Shaping an antibody Fv against a DUF982 domain protein

The surface of this DUF982 domain-containing protein from Pseudorhizobium mixes leucines, alanines and prolines with arginines and glutamates. A binder must cover the nonpolar patches while compensating any charged group it strips of water. All structures and binding effects described here come from computation, and none is measured.

Target sequence: MRDLCFLAPVPIVVGVGYPAQIESVLGATAFLNDRPSWQRDRLYSLALKACRAALAGEIEAETARTAFTAFARRHGLLAYEDDHLPAILTDAPADARQPV

Starting Fv: VH: EVQLQQSGPELVQPGASVKISCKTSGYNFKLSYMHWVKQSHGKSLEWIGGISAYNDVTSYKQSFKDKATLTVDKSSSTAYMELNSLTSEDSAVYYCATRNLDYWGQGTLVTVSA VL: DILLTQSPAILSVSPGERVSFSCRASQSVFFFLHWFQQRINGSPRLLIEYADIPASGIPSRFSGSGSGTDFTLTINSVESEDIADYYCQQSLRRVQTFGSGTKLEIK

Predicted complex (target, then binder):
Amino acid sequence: MRDLCFLAPVPIVVGVGYPAQIESVLGATAFLNDRPSWQRDRLYSLALKACRAALAGEIEAETARTAFTAFARRHGLLAYEDDHLPAILTDAPADARQPV
Amino acid sequence: EVQLQQSGPELVQPGASVKISCKTSGYNFKLSYMHWVKQSHGKSLEWIGGISAYNDVTSYKQSFKDKATLTVDKSSSTAYMELNSLTSEDSAVYYCATRNLDYWGQGTLVTVSA
Amino acid sequence: DILLTQSPAILSVSPGERVSFSCRASQSVFFFLHWFQQRINGSPRLLIEYADIPASGIPSRFSGSGSGTDFTLTINSVESEDIADYYCQQSLRRVQTFGSGTKLEIK
């Protein structure tokens, strides 16, 4: 039900496509479920477990983000480290936008 | 080639304040997170807190909430920690470190002399 | 706060020996347990993340195991450059905690 938004999105590039912003645990889970078999290694399993635990309320979204990012880094899926469009959040002031 | 360069050693008197800087390079600081860690002589590492450079949201270990203040300057890609009301128990090496704790500053020695 | 207890406090071994470091958590941290090396006068260096995954550039002689509350760092064949303090750290909670540390010495 809750998508558990990240404080900052995870920048993903798959193949020759354009960068995607993974903004939540639910988004990360959907991305993981769509990974091809050769990417389903130990880090994949841990990232998926972390995302499921966060959706179940057992761990925080930012904890799951760290495991997801470790998976993405290992497989060369990060567009760049920590450089992104802001996540959509409800707890931040209106000026949380980052133009550049 | 991520680098974190901390300010130099501080020798200060009890009751004073000190502000430690951690200048970063080699990554996008303005979307990053910075941890601060204390290590007293002969003791383990102790997490102080952390700050998001994106939205300035801070988290502190309860015992440091009234001791430490974390800030960032996005224009200079620098994180800061200010320690106030220093006592001899604050004498330690202080580290900054990246979100995944995979890159650390060189440490800043703070000595509080009587 | 989650307490991490490391044992023993000091390990003294000869080069080439296999050594193991123990870390016990006061409550389950799942697999959010990491290991660090700190040489004298150096900053901490990440060795193992998520209980059993070597960090980038870490020699293959280092390995980790465990989950939940009991975790082990192993050096398969100790080298002289491995003289250091070793710490476990948990990242399950926003408030991070480190273990008490184990000092590795060479006889």

Numbering is sequential along each chain. Binder residues are labelled heavy or light, and unlabelled residues belong to the target. Each design is compared with the reference, the best design up to that point, which is initially the starting Fv.

Introducing heavy N28Y into CDR-H1 leaves predicted affinity about the same. The asparagine only grazes E81, D82 and D83, whereas the tyrosine rests on L85 in a shifted pose. Light F32 gains contact with A67, but light Y50 loses its hydrogen bond to the T66 side chain. The change is not kept.

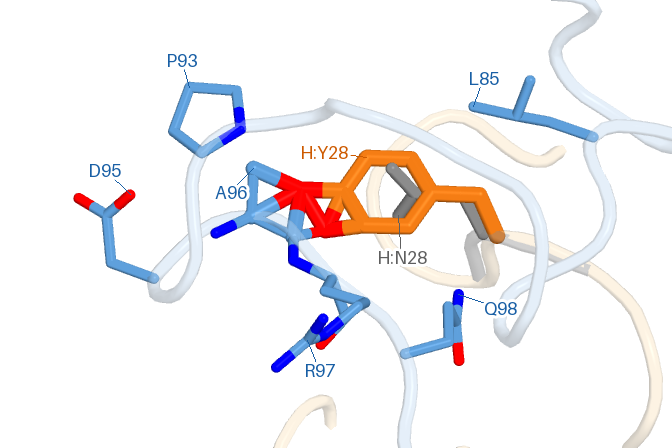
Heavy N28Y near target L85 and P93, with the old binder laid onto the new pose, the old side chain gray, the new one orange and target residues blue. These views use one predicted model apiece and draw its polar contacts as dashes; the description keeps to bonds found in a majority of the models.

Swapped into the same loop, heavy Y33V greatly boosts predicted binding. The tyrosine has no stable contact, while the valine packs against L7. The pose shifts, and heavy L31 meets P11 and Q21 and bonds through its backbone to R65, although heavy R99 gives up a salt bridge with D82. A compact nonpolar side chain probably lets the loop settle where the ring could not. This design becomes the reference.

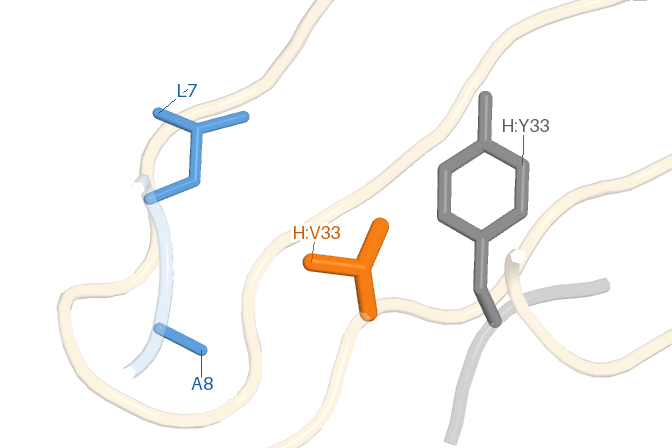
Heavy Y33V beside target L7 and A8.

When introduced into CDR-L2, light Y50S severely impairs predicted binding. The tyrosine lies against L43, A67 and A70, and hydrogen-bonds to the backbone of T66 and A67 and to the T66 side chain. With serine, the complex cannot be modelled reliably. Serine retains a hydroxyl but presumably lacks the bulk and reach to serve these helical residues, so tyrosine stays.

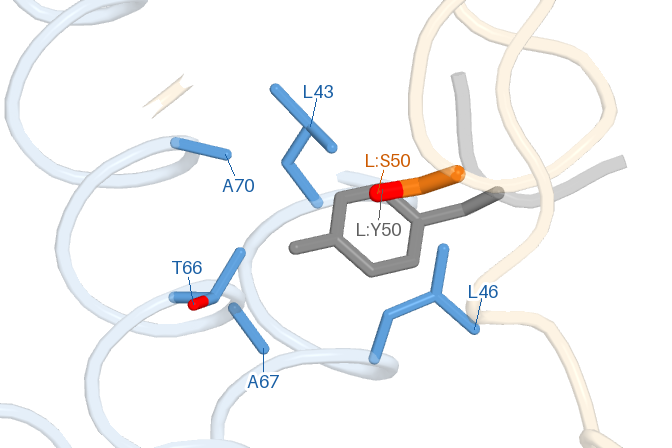
Light Y50S with target L43, L46, T66, A67 and A70.

For light R94I, in CDR-L3, the prediction is essentially no change. The arginine hardly reaches E60 in this reference, and isoleucine packs against both E60 and E62. Against this, light F32 and light L92 leave I59, and light Y50 loses its bond to the T66 side chain. The effects may offset each other, and the reference stands.

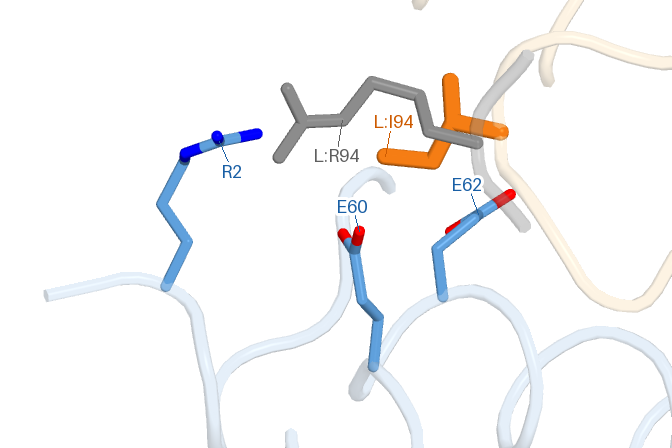
Light R94I near target E60 and E62.

Introducing light F31D into CDR-L1 leaves computed affinity much as it was. Packing on L46 and K49 gives way to a salt bridge with R42, which also bonds to the backbone of light Y50. The I59 contacts and the T66 side-chain bond are again lost. Charge pairing apparently substitutes for nonpolar contact without surpassing it, and the change is dropped.

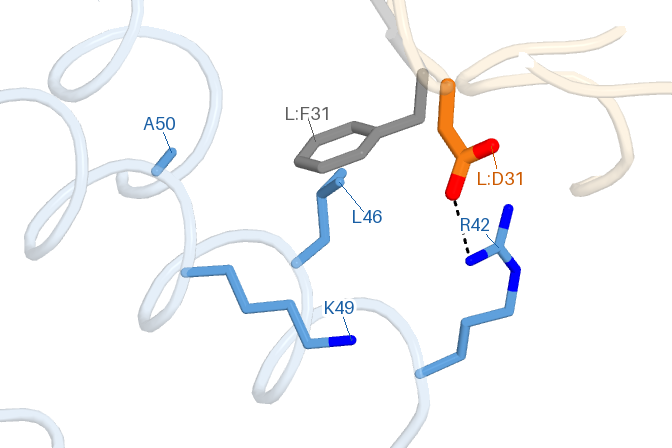
Light F31D with target R42, L46, K49 and A50.

Placed in CDR-H3, heavy D102F strengthens predicted binding. The aspartate both touches R73 and forms a salt bridge with it, whereas phenylalanine only packs against it. The heavy R99 backbone gains a hydrogen bond to R73, while the heavy L31 bond to R65, the light F32 contact with I59 and the light Y50 bond to the T66 side chain disappear. An aromatic ring can pair well with arginine and costs less to desolvate than a carboxylate, which may explain the gain. This design is the new reference.

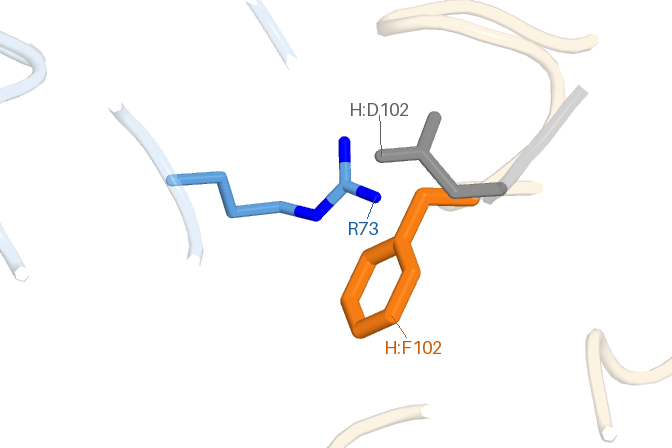
Heavy D102F beside target R73.

When introduced into the same loop, heavy R99D improves predicted binding. Like the arginine, the aspartate bonds through its backbone to R73, but it adds a salt bridge with R65, despite lying near the like-charged E62. Heavy N55 gains a hydrogen bond to the L7 backbone, and heavy N100 gains one to R73 while leaving T69. Light E49 loses a salt bridge with R73. Complementing R65, which faced a positive charge here in the starting Fv, is the likely benefit. The change joins heavy Y33V/D102F in the reference.

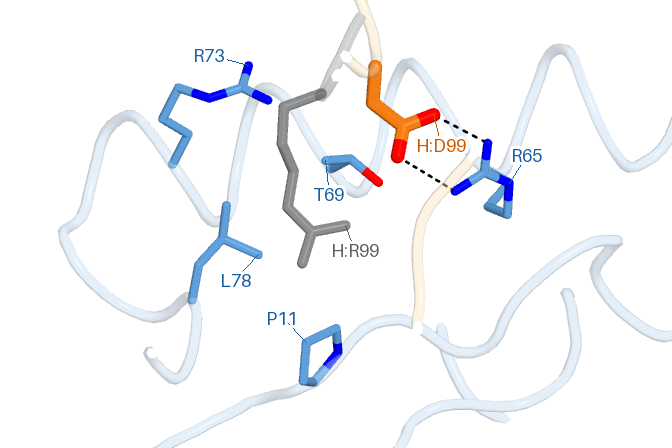
Heavy R99D with target R65, T69 and R73.

For heavy S32F, in CDR-H1, the predicted result is a loss. Serine merely brushes A8, and phenylalanine reaches P11 and L78. However, heavy N28 loses P11, heavy L31 loses Q21, and the backbone bond from heavy D99 to R73 breaks. The ring seems to make its contacts by displacing its neighbours, so serine is retained.

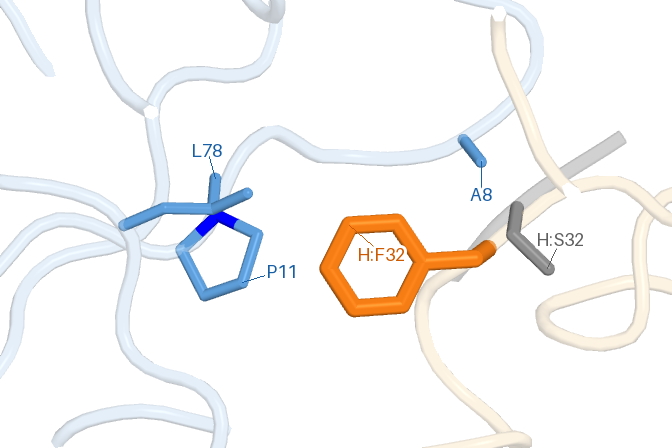
Heavy S32F with target A8, P11 and L78.

Introducing light S91G into CDR-L3 makes little difference to predicted affinity. Both residues sit at the fringe of T63. Light L92 regains I59, while the heavy D99 backbone bond to R73 is lost, which suggests that this bond alone does not explain the preceding loss. The reference is unchanged.

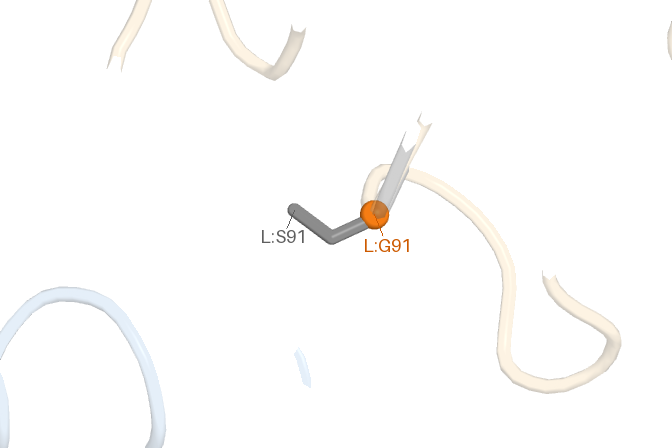
Light S91G, with no target residue close enough to be drawn.

Swapped into the reference, light F31W does not appreciably alter modelled binding. Tryptophan covers L46 and K49 just as phenylalanine does. The larger ring finds no further partner and is not adopted.

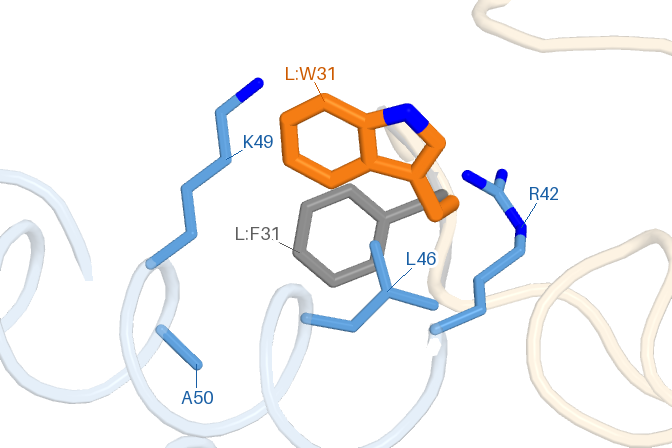
Light F31W with target R42, L46, K49 and A50.

When introduced into CDR-H2, heavy Y54N has no clear effect on predicted binding. Asparagine preserves the tyrosine's packing on A8 and P9, so this contact appears not to require a ring. Tyrosine remains in the reference.

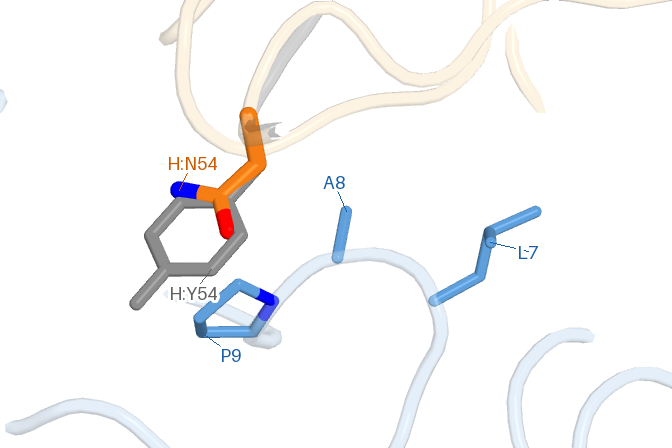
Heavy Y54N beside target L7, A8 and P9.

For light F31L, the computed outcome is about even. Leucine keeps the contact with L46 but loses K49, and the change is set aside. With aspartate and tryptophan also tolerated, this position seems to make few demands.

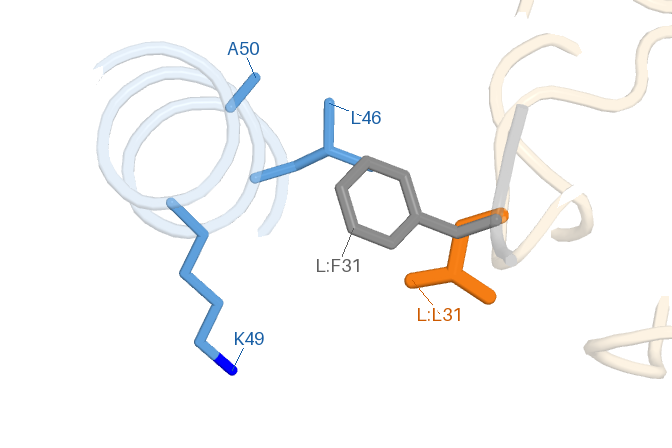
Light F31L with target L46, K49 and A50.

Introducing light R94P leaves expected affinity roughly unchanged. In this reference the arginine forms a salt bridge with E60 and packs on E62, while proline only rests against E60. The heavy N55 bond to L7, the heavy D99 bond to R73 and the light F31 contact with K49 also go. The contacts do not explain why these losses cost so little. The reference stands.

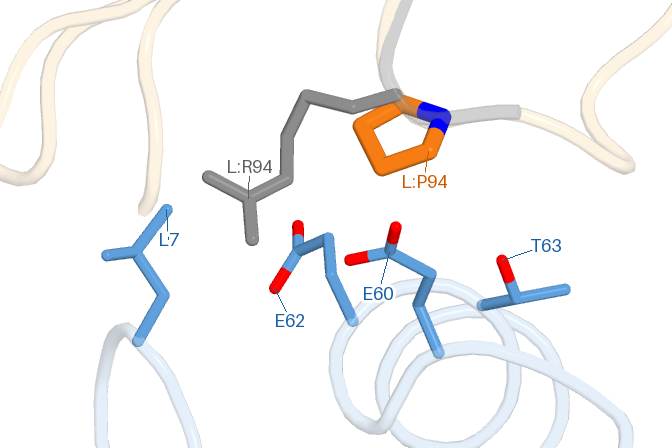
Light R94P near target E60, E62 and T63.

Placed in CDR-H2, heavy S52N weakens predicted binding. Serine packs against L7 and hydrogen-bonds to its backbone, whereas asparagine only skims A8. Heavy V57 loses L7 and heavy L31 loses Q21, and relief of the like-charge approach between heavy D99 and E62 does not compensate. The longer amide probably cannot fit where the short hydroxyl does, so serine stays.

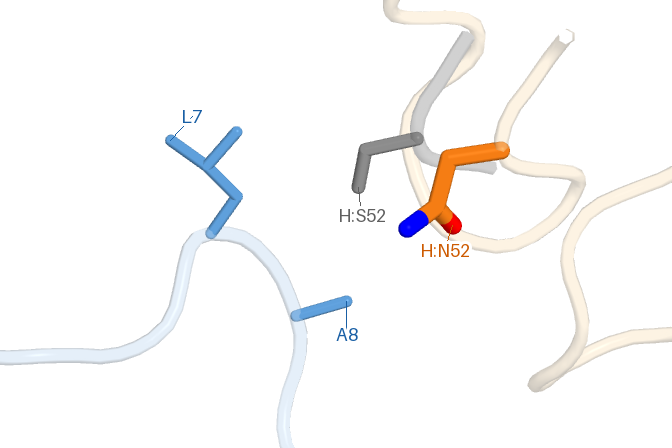
Heavy S52N beside target L7 and A8.

When introduced into CDR-H1, heavy L31F has little effect on computed binding. Both side chains lie against P9, P11 and Q21. Leucine seems already to cover this patch adequately, and it is retained.

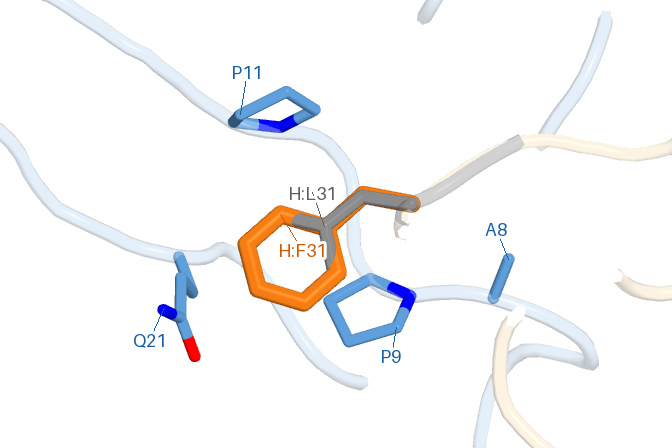
Heavy L31F with target P9, P11 and Q21.

For light R94A, the prediction is no appreciable change. Alanine gives up the E60 salt bridge and the packing on E62, keeping only marginal contact with E60, and the heavy D99 backbone bond to R73 is lost. As isoleucine and proline are also tolerated, the salt bridge probably contributes little net energy. The change is not carried forward.

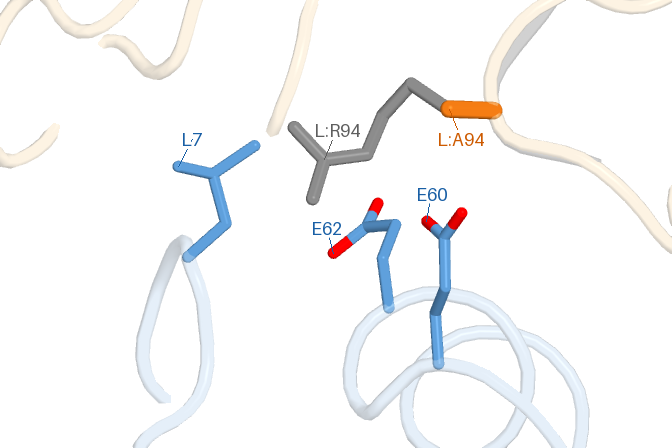
Light R94A near target E60 and E62.

The best design overall carries heavy Y33V/R99D/D102F with the original light chain. It is predicted to bind far better than the starting Fv, and its interface is modelled with confidence.

Final Fv: VH: EVQLQQSGPELVQPGASVKISCKTSGYNFKLSVMHWVKQSHGKSLEWIGGISAYNDVTSYKQSFKDKATLTVDKSSSTAYMELNSLTSEDSAVYYCATDNLFYWGQGTLVTVSA VL: DILLTQSPAILSVSPGERVSFSCRASQSVFFFLHWFQQRINGSPRLLIEYADIPASGIPSRFSGSGSGTDFTLTINSVESEDIADYYCQQSLRRVQTFGSGTKLEIK

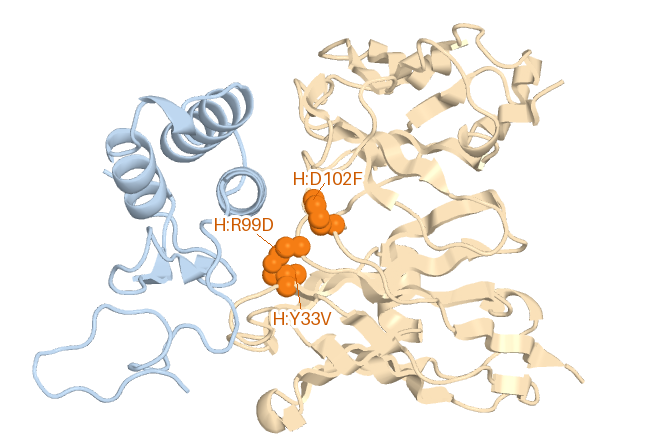
The whole final complex, with the target pale blue, the binder pale orange and the side chains that differ from the start as orange spheres.

The predictions favor a binder that holds three regions of this target. At the L7 loop, they favor a compact nonpolar residue at heavy 33 and a short hydrogen-bonding serine at heavy 52, with heavy 32 kept small. Among the arginines, they favor a carboxylate at heavy 99 for R65 and an aromatic ring at heavy 102 against R73. On the helices, they favor tyrosine at light 50, covering L43, L46, A67 and A70 while bonding to the backbone of T66 and A67.

Light 31, light 91, light 94, heavy 31 and heavy 54 accept the alternatives tried without predicted gain, as does heavy 28 in the starting Fv. The features to avoid are added bulk at heavy 32 or heavy 52, a large ring at heavy 33, a positive charge facing R65 and, above all, truncation of light Y50.